Designing a minibinder against ribosomal protein bS6

The target is small ribosomal subunit protein bS6 from Chloroflexota: MGNLNEYELMWIIGTSDEDGLSKKLNNNLKKQVEDAGGSIGVLEDYGRRTLAHIIEGQKEGNYFLSRFSLDSSKISQVENEIRRESKIIRHLLTKVDSSKPLLTPNKMDDVPERNKRGK

The starting design is a 94-residue minibinder: SEEEEELEELKQTIRWALLAALVELLDQKGEVPAEPLRSRSKRVLEELAKEARKVFKKLRRSDSLSDFYLTVKPPVRDPKDPELYVLRMYVERR

Predicted structure:
């Protein structure tokens, strides 16, 4: 019997979403979680913002977030695949201690002056 | 009430605002502002400040986040829109 935990994963890509890159990455995460016996609850584009520090040469990042359930013995496989994706410049995986209803926030509006600089 | 509905909605976004700031600091020391929260109600933001501290305490239980700290400023009037208050939060890795 598996020991399902709830996880939250946030990741940043530094390039603009081109030719469906974010959709491909999202589909890859969904497949890996489901193939390992878990399920996706949330998987969303959280928005683009100016980074407070340059990361991997990037001044801006596009944030994505997911909440999913997965057996704790399988979480390293999922995180290793995230690490292998060179377009993901940062990620953070955390275990959620309690399950709240899976509510997706609206995409966060950028801090006005900072988030609209790329125009 | 409208305030209670707004409070519950904003509580659900706080974790993700804090995570977005945390993820920028994973491999370096420094300070990153979290996305600010705005409300016509100062009370709503004062309650959200309490929620942010609670959420951050739970996040720090992860071994990888024990070096992170949260600063929550008292809500103040938004200088660009005086009908609103703004709650600013900063995540620091020391």
């Amino acid at each position: 019997m598996g020991n399902l935990n709830e996880y939250e994963l946030m990741w940043i890509i530094g390039t603009s979403d081109e030719d469906g890159l974010s959709k491909k990455l999202n589909n890859n995460l969904k497949k890996q979680v489901e193939d390992a016996g878990g399920s996706i609850g949330v998987l969303e584009d959280y928005g683009r913002r100016t980074l407070a520090h340059i990361i991997e040469g990037q001044k801006e990042g596009n944030y994505f977030l997911s909440r999913f359930s997965l057996d704790s013995s399988k979480i390293s496989q999922v995180e290793n695949e995230i690490r292998r994706e060179s377009k993901i410049i940062r990620h953070l995986l955390t275990k959620v201690d309690s399950s709240k209803p899976l509510l997706t926030p609206n995409k966060m509006d950028d801090v006005p002056e900072r988030n609209k600089r790329g125009k | 009430s409208e305030e209670e509905e707004e409070l519950e909605e904003l509580k659900q976004t706080i974790r993700w605002a804090l995570l977005a700031a945390l993820v920028e600091l994973l491999d370096q020391k420094g300070e990153v502002p979290a996305e600010p929260l705005r409300s016509r109600s100062k009370r709503v933001l004062e309650e959200l400040a309490k929620e942010a501290r609670k959420v951050f305490k739970k996040l720090r239980r992860s071994d990888s986040l024990s070096d992170f700290y949260l600063t929550v400023k008292p809500p103040v009037r938004d200088p660009k829109d005086p009908e609103l208050y703004v709650l600013r939060m900063y995540v620091e890795r020391r």

All structures and mutation effects described here are computer predictions, not measurements.

Should the binder mutations A20F+D63R be avoided? Yes, predicted binding drops. In the binder's first helix, A20 fits against target M10 and Y63. Phenylalanine reaches further, to target Y46, L65 and M108, but binder W16 loses its contact with Y46, which suggests crowding. R63, in the second helix, only grazes target T94. The pair cannot show which mutation is responsible, and the starting design remains the incumbent, the best so far.

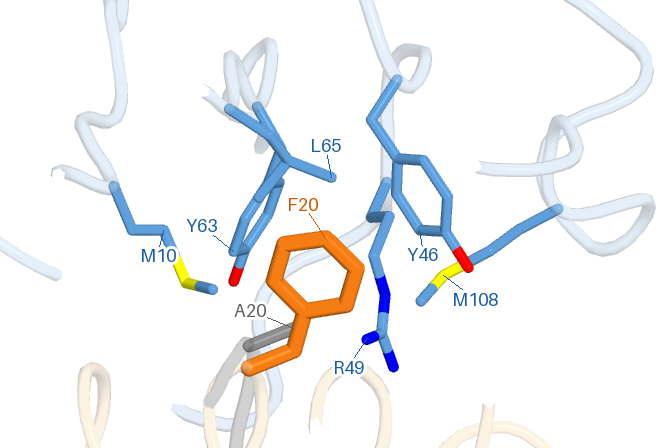
A20F among target M10, Y46, Y63, L65 and M108, with the old side chain gray, the new one orange and target residues blue. The close-ups each come from a single predicted structure, whose polar contacts are dashed; the text goes by what most predictions agree on, which may be fewer bonds.

Weaker or stronger: the binder with Q12G+E24D? Much weaker, by prediction. Glycine gives up most of Q12's contact with target L103 and may loosen the first helix. In the same helix, E24 hydrogen-bonds to target Y63 and the backbone of A52, while the shorter aspartate keeps only the backbone bond. Hydrogen bonds from binder Q28 to target R90 and binder P33 to target R49 also disappear.

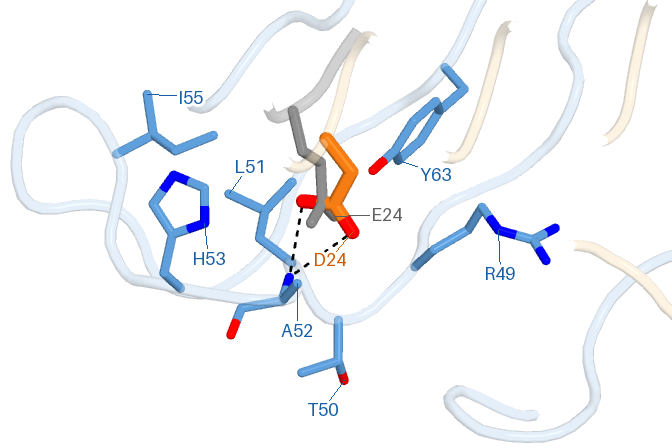
E24D beside target L51, A52, H53 and Y63.

Does Q28E tend to improve or spoil binding? In the prediction it does neither. Q28, in a binder loop, rests against target H53 and hydrogen-bonds to R90. Glutamate might seem a natural partner for that arginine, but it only brushes both residues. The glutamine's contacts appear dispensable, and the incumbent stays.

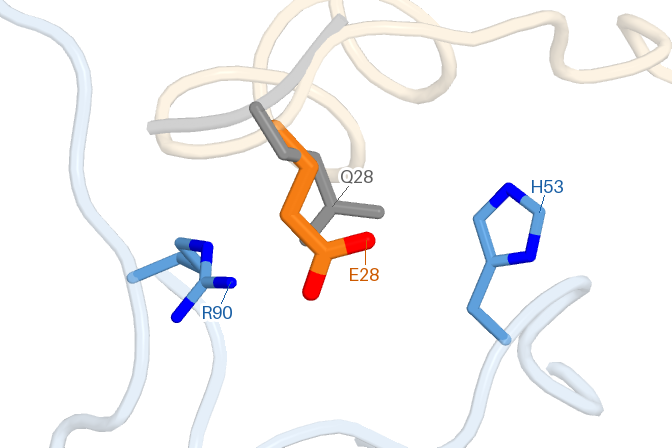
Q28E near target H53 and R90, with the old binder laid onto the new pose.

Could A20F alone weaken the interaction? Yes, it is predicted to weaken it greatly. Where alanine sat against target M10 and Y63, phenylalanine leaves the binder without any reliable placement. The ring is probably too large for this spot. The contacts do not explain why it fared less badly alongside D63R.

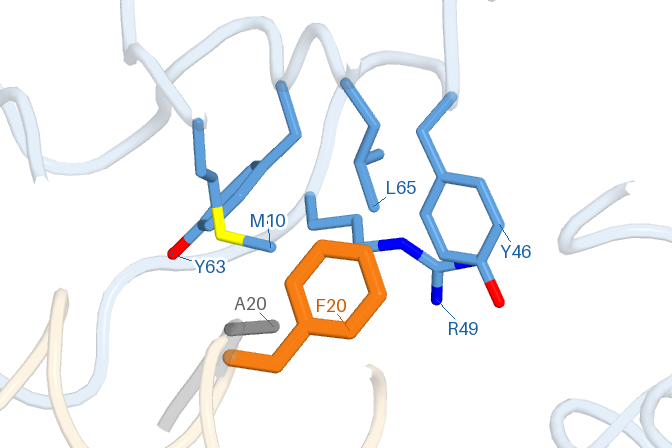
A20F with target M10, Y46, R49, Y63 and L65.

Does E35P+S62E make this a weaker binder? It is predicted to be stronger, in fact. At binder loop position 35, proline keeps glutamate's contact with target M108 and adds one with R49. Its rigid ring may steady the loop, and it removes a charge from beside a nonpolar side chain. Position 62, in the second helix, makes no lasting target contact before or after. Neither mutation is tested alone, so they share the credit, and both enter the incumbent.

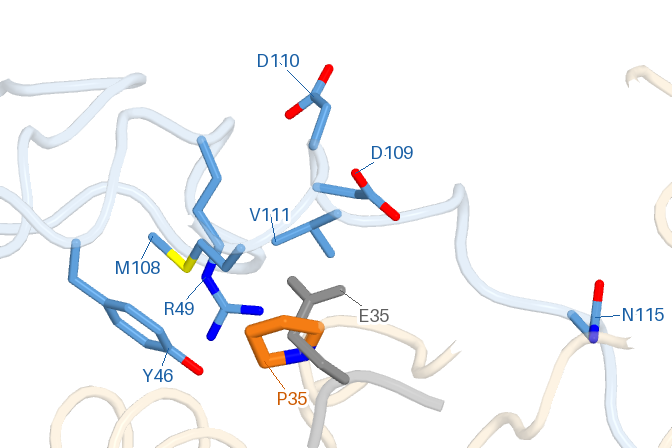
E35P near target R49 and M108.

Does L19M weaken the interaction between binder and target? No, the modelled interaction tightens. In the incumbent, L19 of the first helix touches target M10. Methionine keeps that contact and also reaches L92. Its longer, flexible, nonpolar chain seems well suited to bridging these hydrophobic residues on the target's strands. M19 is carried forward.

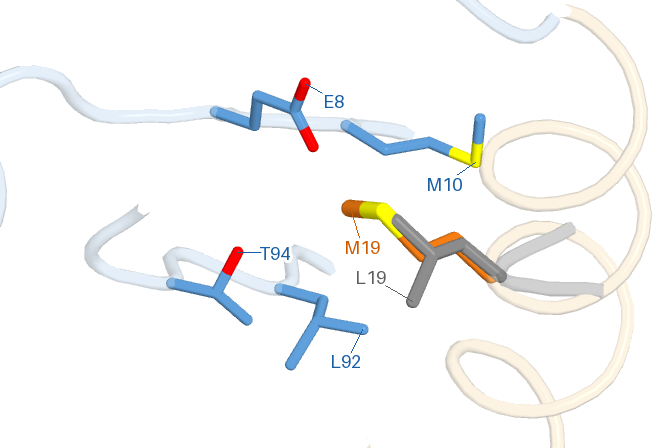
L19M with target E8, M10, L92 and T94.

Should A20F be avoided in this updated incumbent? Yes, predicted binding drops sharply. Binder A20 now touches target M10 and Y63 and makes a backbone hydrogen bond to R49. Phenylalanine adds contacts with target Y46 and M108 but loses that bond. A small residue probably lets the helix lie close to the target, and extra contacts do not make up for disturbing that fit.

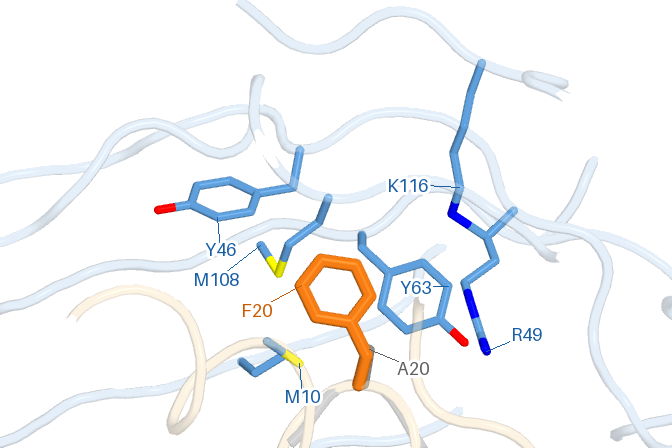
A20F among target M10, Y46, R49, Y63 and M108.

Weaker or stronger: the binder with W16V+V23L? The prediction is far weaker. Both positions lie in the first helix. W16 spreads over target E8, M10, Y46, L65, L102 and P105, and the much smaller valine lets go of E8 and L102. V23 nestles among target I12, Y63, R90, H91 and L92, where leucine trades Y63 for M10. Losing the broad ring is a plausible cause, though this trial cannot separate the mutations.

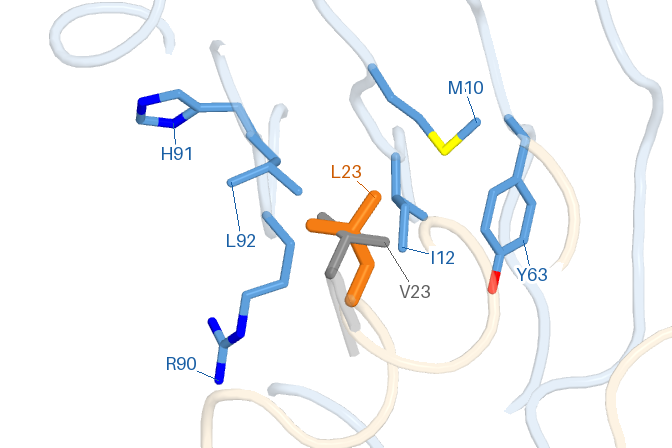
V23L among target M10, I12, Y63, R90, H91 and L92.

Does V23L+T71E tend to improve or spoil binding? It tends to spoil it in the prediction. This time leucine keeps all of valine's partners and adds target M10, but the binder shifts, parting its W16 from target E8 and its A20 from target M10. Position 71, on a binder strand, has no stable target contact either way. Leucine's shape may nudge the helix aside, although an indirect effect of T71E remains possible.

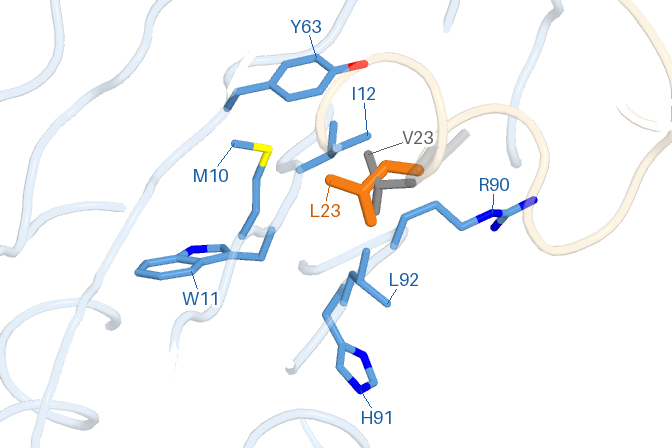
V23L with target M10, I12, Y63, R90 and L92.

Could T13V+W16V weaken the interaction? Yes, a large loss is predicted. T13, in the first helix, only skims target Y46, and valine there makes no consistent contact. V16 keeps target Y46 and L65 and picks up M108, but gives up E8, M10, L102 and P105. Most of the visible change is at position 16, though T13V may contribute.

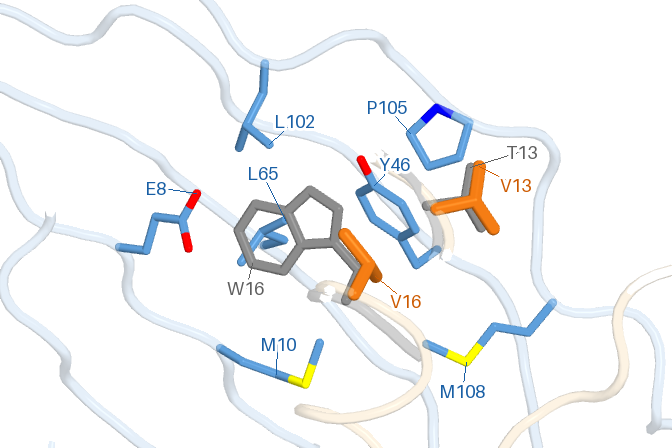
W16V and T13V with target E8, M10, Y46, L65, L102, P105 and M108.

Does M19L+R40K make this a weaker binder? Yes, the model makes it weaker. Returning to leucine keeps target M10 but loses L92, mirroring the earlier gain. In a binder loop, lysine drops R40's contact with target N115, and binder R15 also ends up near the like-charged target R67. The result fits a preference for methionine at 19, but R40K may share the cost.

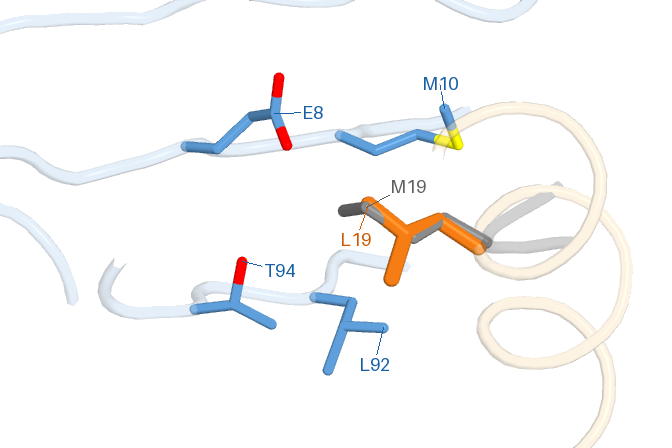
M19L with target E8, M10, L92 and T94.

Does V23M+E24V weaken the interaction between binder and target? Yes, the predicted interaction weakens greatly. Methionine at 23 gains target M10, W11 and a backbone hydrogen bond to R90, while losing Y63. The incumbent's E24 forms a salt bridge with target R49, hydrogen-bonds to Y63 and the A52 backbone, and lies against L51 and I55. Valine replaces all this with a contact to target H53. Losing that polar network probably matters, although the mutations are not separated.

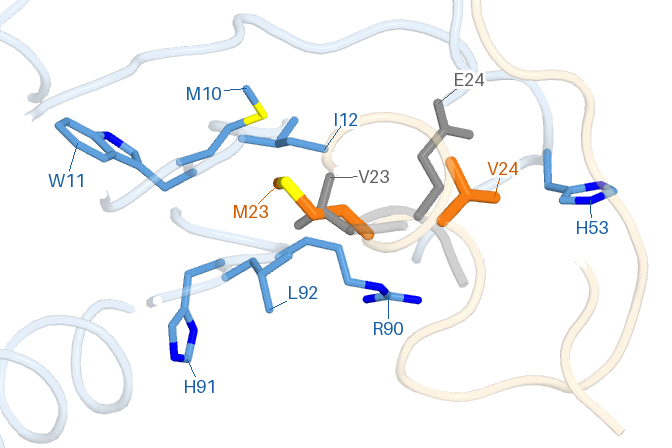
V23M and E24V with target M10, W11, I12, H53, R90 and L92.

Should W16V on its own be avoided? Yes, predicted binding falls, though less than in either pairing. Valine touches target Y46, L65 and M108, leaving E8, M10, L102 and P105 behind, and binder E24 loses its salt bridge to target R49. Being hydrophobic is apparently not enough here. Tryptophan's broad ring spans the target's strands and a neighbouring loop, which valine cannot match.

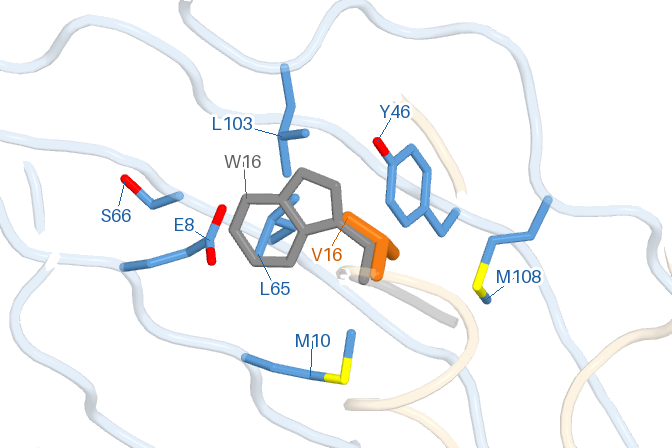
W16V with target E8, M10, Y46, L65 and M108.

Weaker or stronger: the binder with W16S? Weaker, according to the model. Of tryptophan's partners, serine keeps only target Y46, to which it hydrogen-bonds. New polar links appear elsewhere, from binder R15 to the target K95 backbone and from binder R38 to target D110, but they do not compensate. As with valine, the likely problem is lost coverage of a largely nonpolar patch.

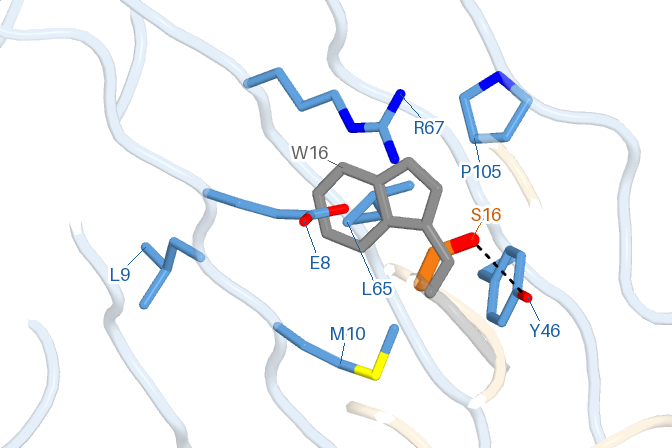
W16S with target E8, M10, Y46, L65 and P105.

Does E24D alone tend to improve or spoil binding? It is predicted to spoil it. Aspartate keeps target L51 and the hydrogen bond to the A52 backbone, but loses the R49 salt bridge, the Y63 hydrogen bond and the I55 contact. The charge is unchanged and the chain is one carbon shorter, so reach appears to be what glutamate supplies.

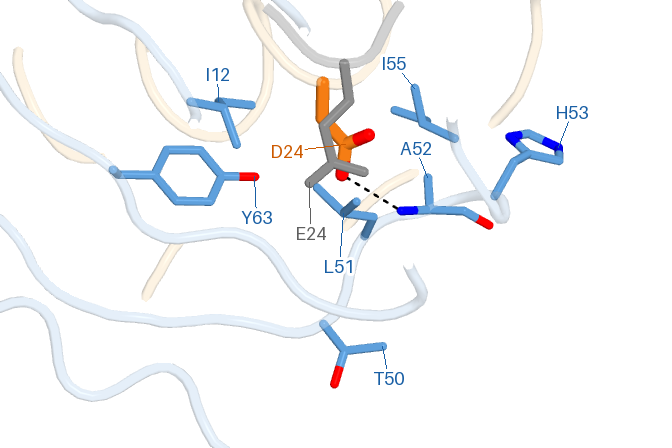
E24D beside target L51, A52, I55 and Y63.

Could V23I weaken the interaction? Unlikely; predicted binding stays similar. Isoleucine retains target I12, R90, H91 and L92 and exchanges Y63 for M10. Like valine, it branches next to the backbone, which may be why it is tolerated. Its extra carbon brings no clear gain, so the incumbent keeps valine.

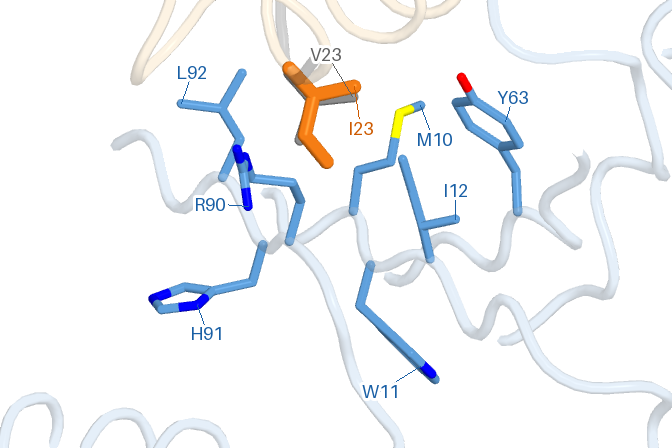
V23I among target M10, I12, Y63, R90, H91 and L92.

Does R38Y make this a weaker binder? Not weaker, just about equivalent in the prediction. On a binder strand, R38 forms a salt bridge with target D109 and touches V111. Tyrosine gives up the bridge and lies against V111 and P112. Ring packing may offset the lost charge pair, or this site may simply contribute little. The incumbent keeps arginine.

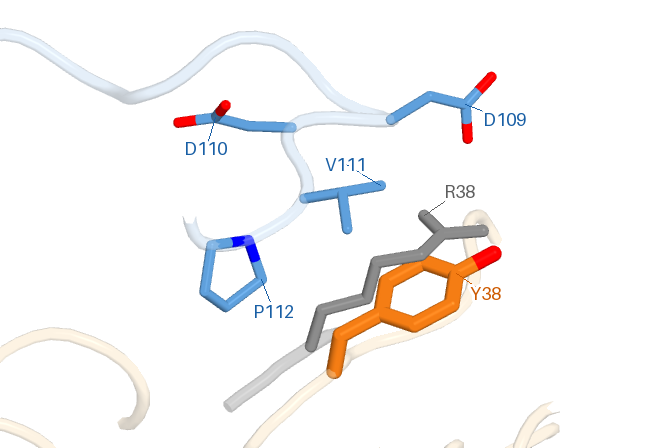
R38Y beside target D109, V111 and P112.

The best design overall carries L19M+E35P+S62E and is predicted to bind far better than the start: SEEEEELEELKQTIRWALMAALVELLDQKGEVPAPPLRSRSKRVLEELAKEARKVFKKLRREDSLSDFYLTVKPPVRDPKDPELYVLRMYVERR

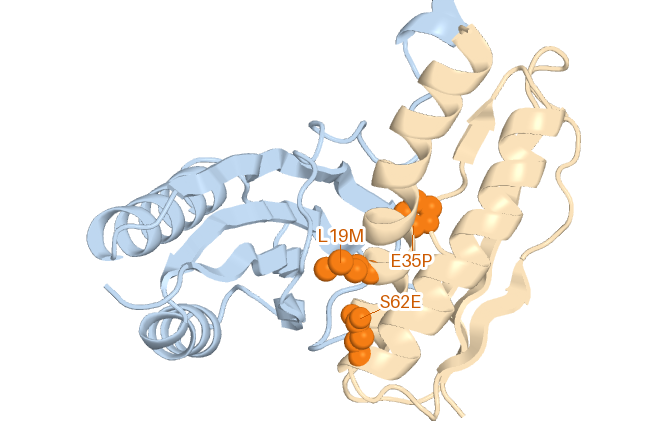
The final complex, with the target pale blue, the binder pale orange and the side chains that differ from the start as orange spheres.

The predictions favor a binder whose first helix fits closely against the target's strands. They call for a broad aromatic side chain at 16, with tryptophan covering target M10, Y46, L65 and the loop at L102 and P105. They favor methionine at 19 to bridge target M10 and L92, a small alanine at 20, and valine or isoleucine at 23 against target I12 and L92. At 24 they favor glutamate, long enough to link target R49, Y63 and the A52 backbone. Beyond the helix, proline at 35 helps in company with glutamate at 62, while positions 28 and 38 tolerate the alternatives tried.

The same predictions argue against a bulky ring at 20, a small residue at 16 and a shorter acid at 24. Leucine or methionine at 23 and valine at 24 also fare poorly, though only as parts of pairs. Added contacts are no guarantee of a predicted gain, and the most promising ones leave the helix's existing fit intact.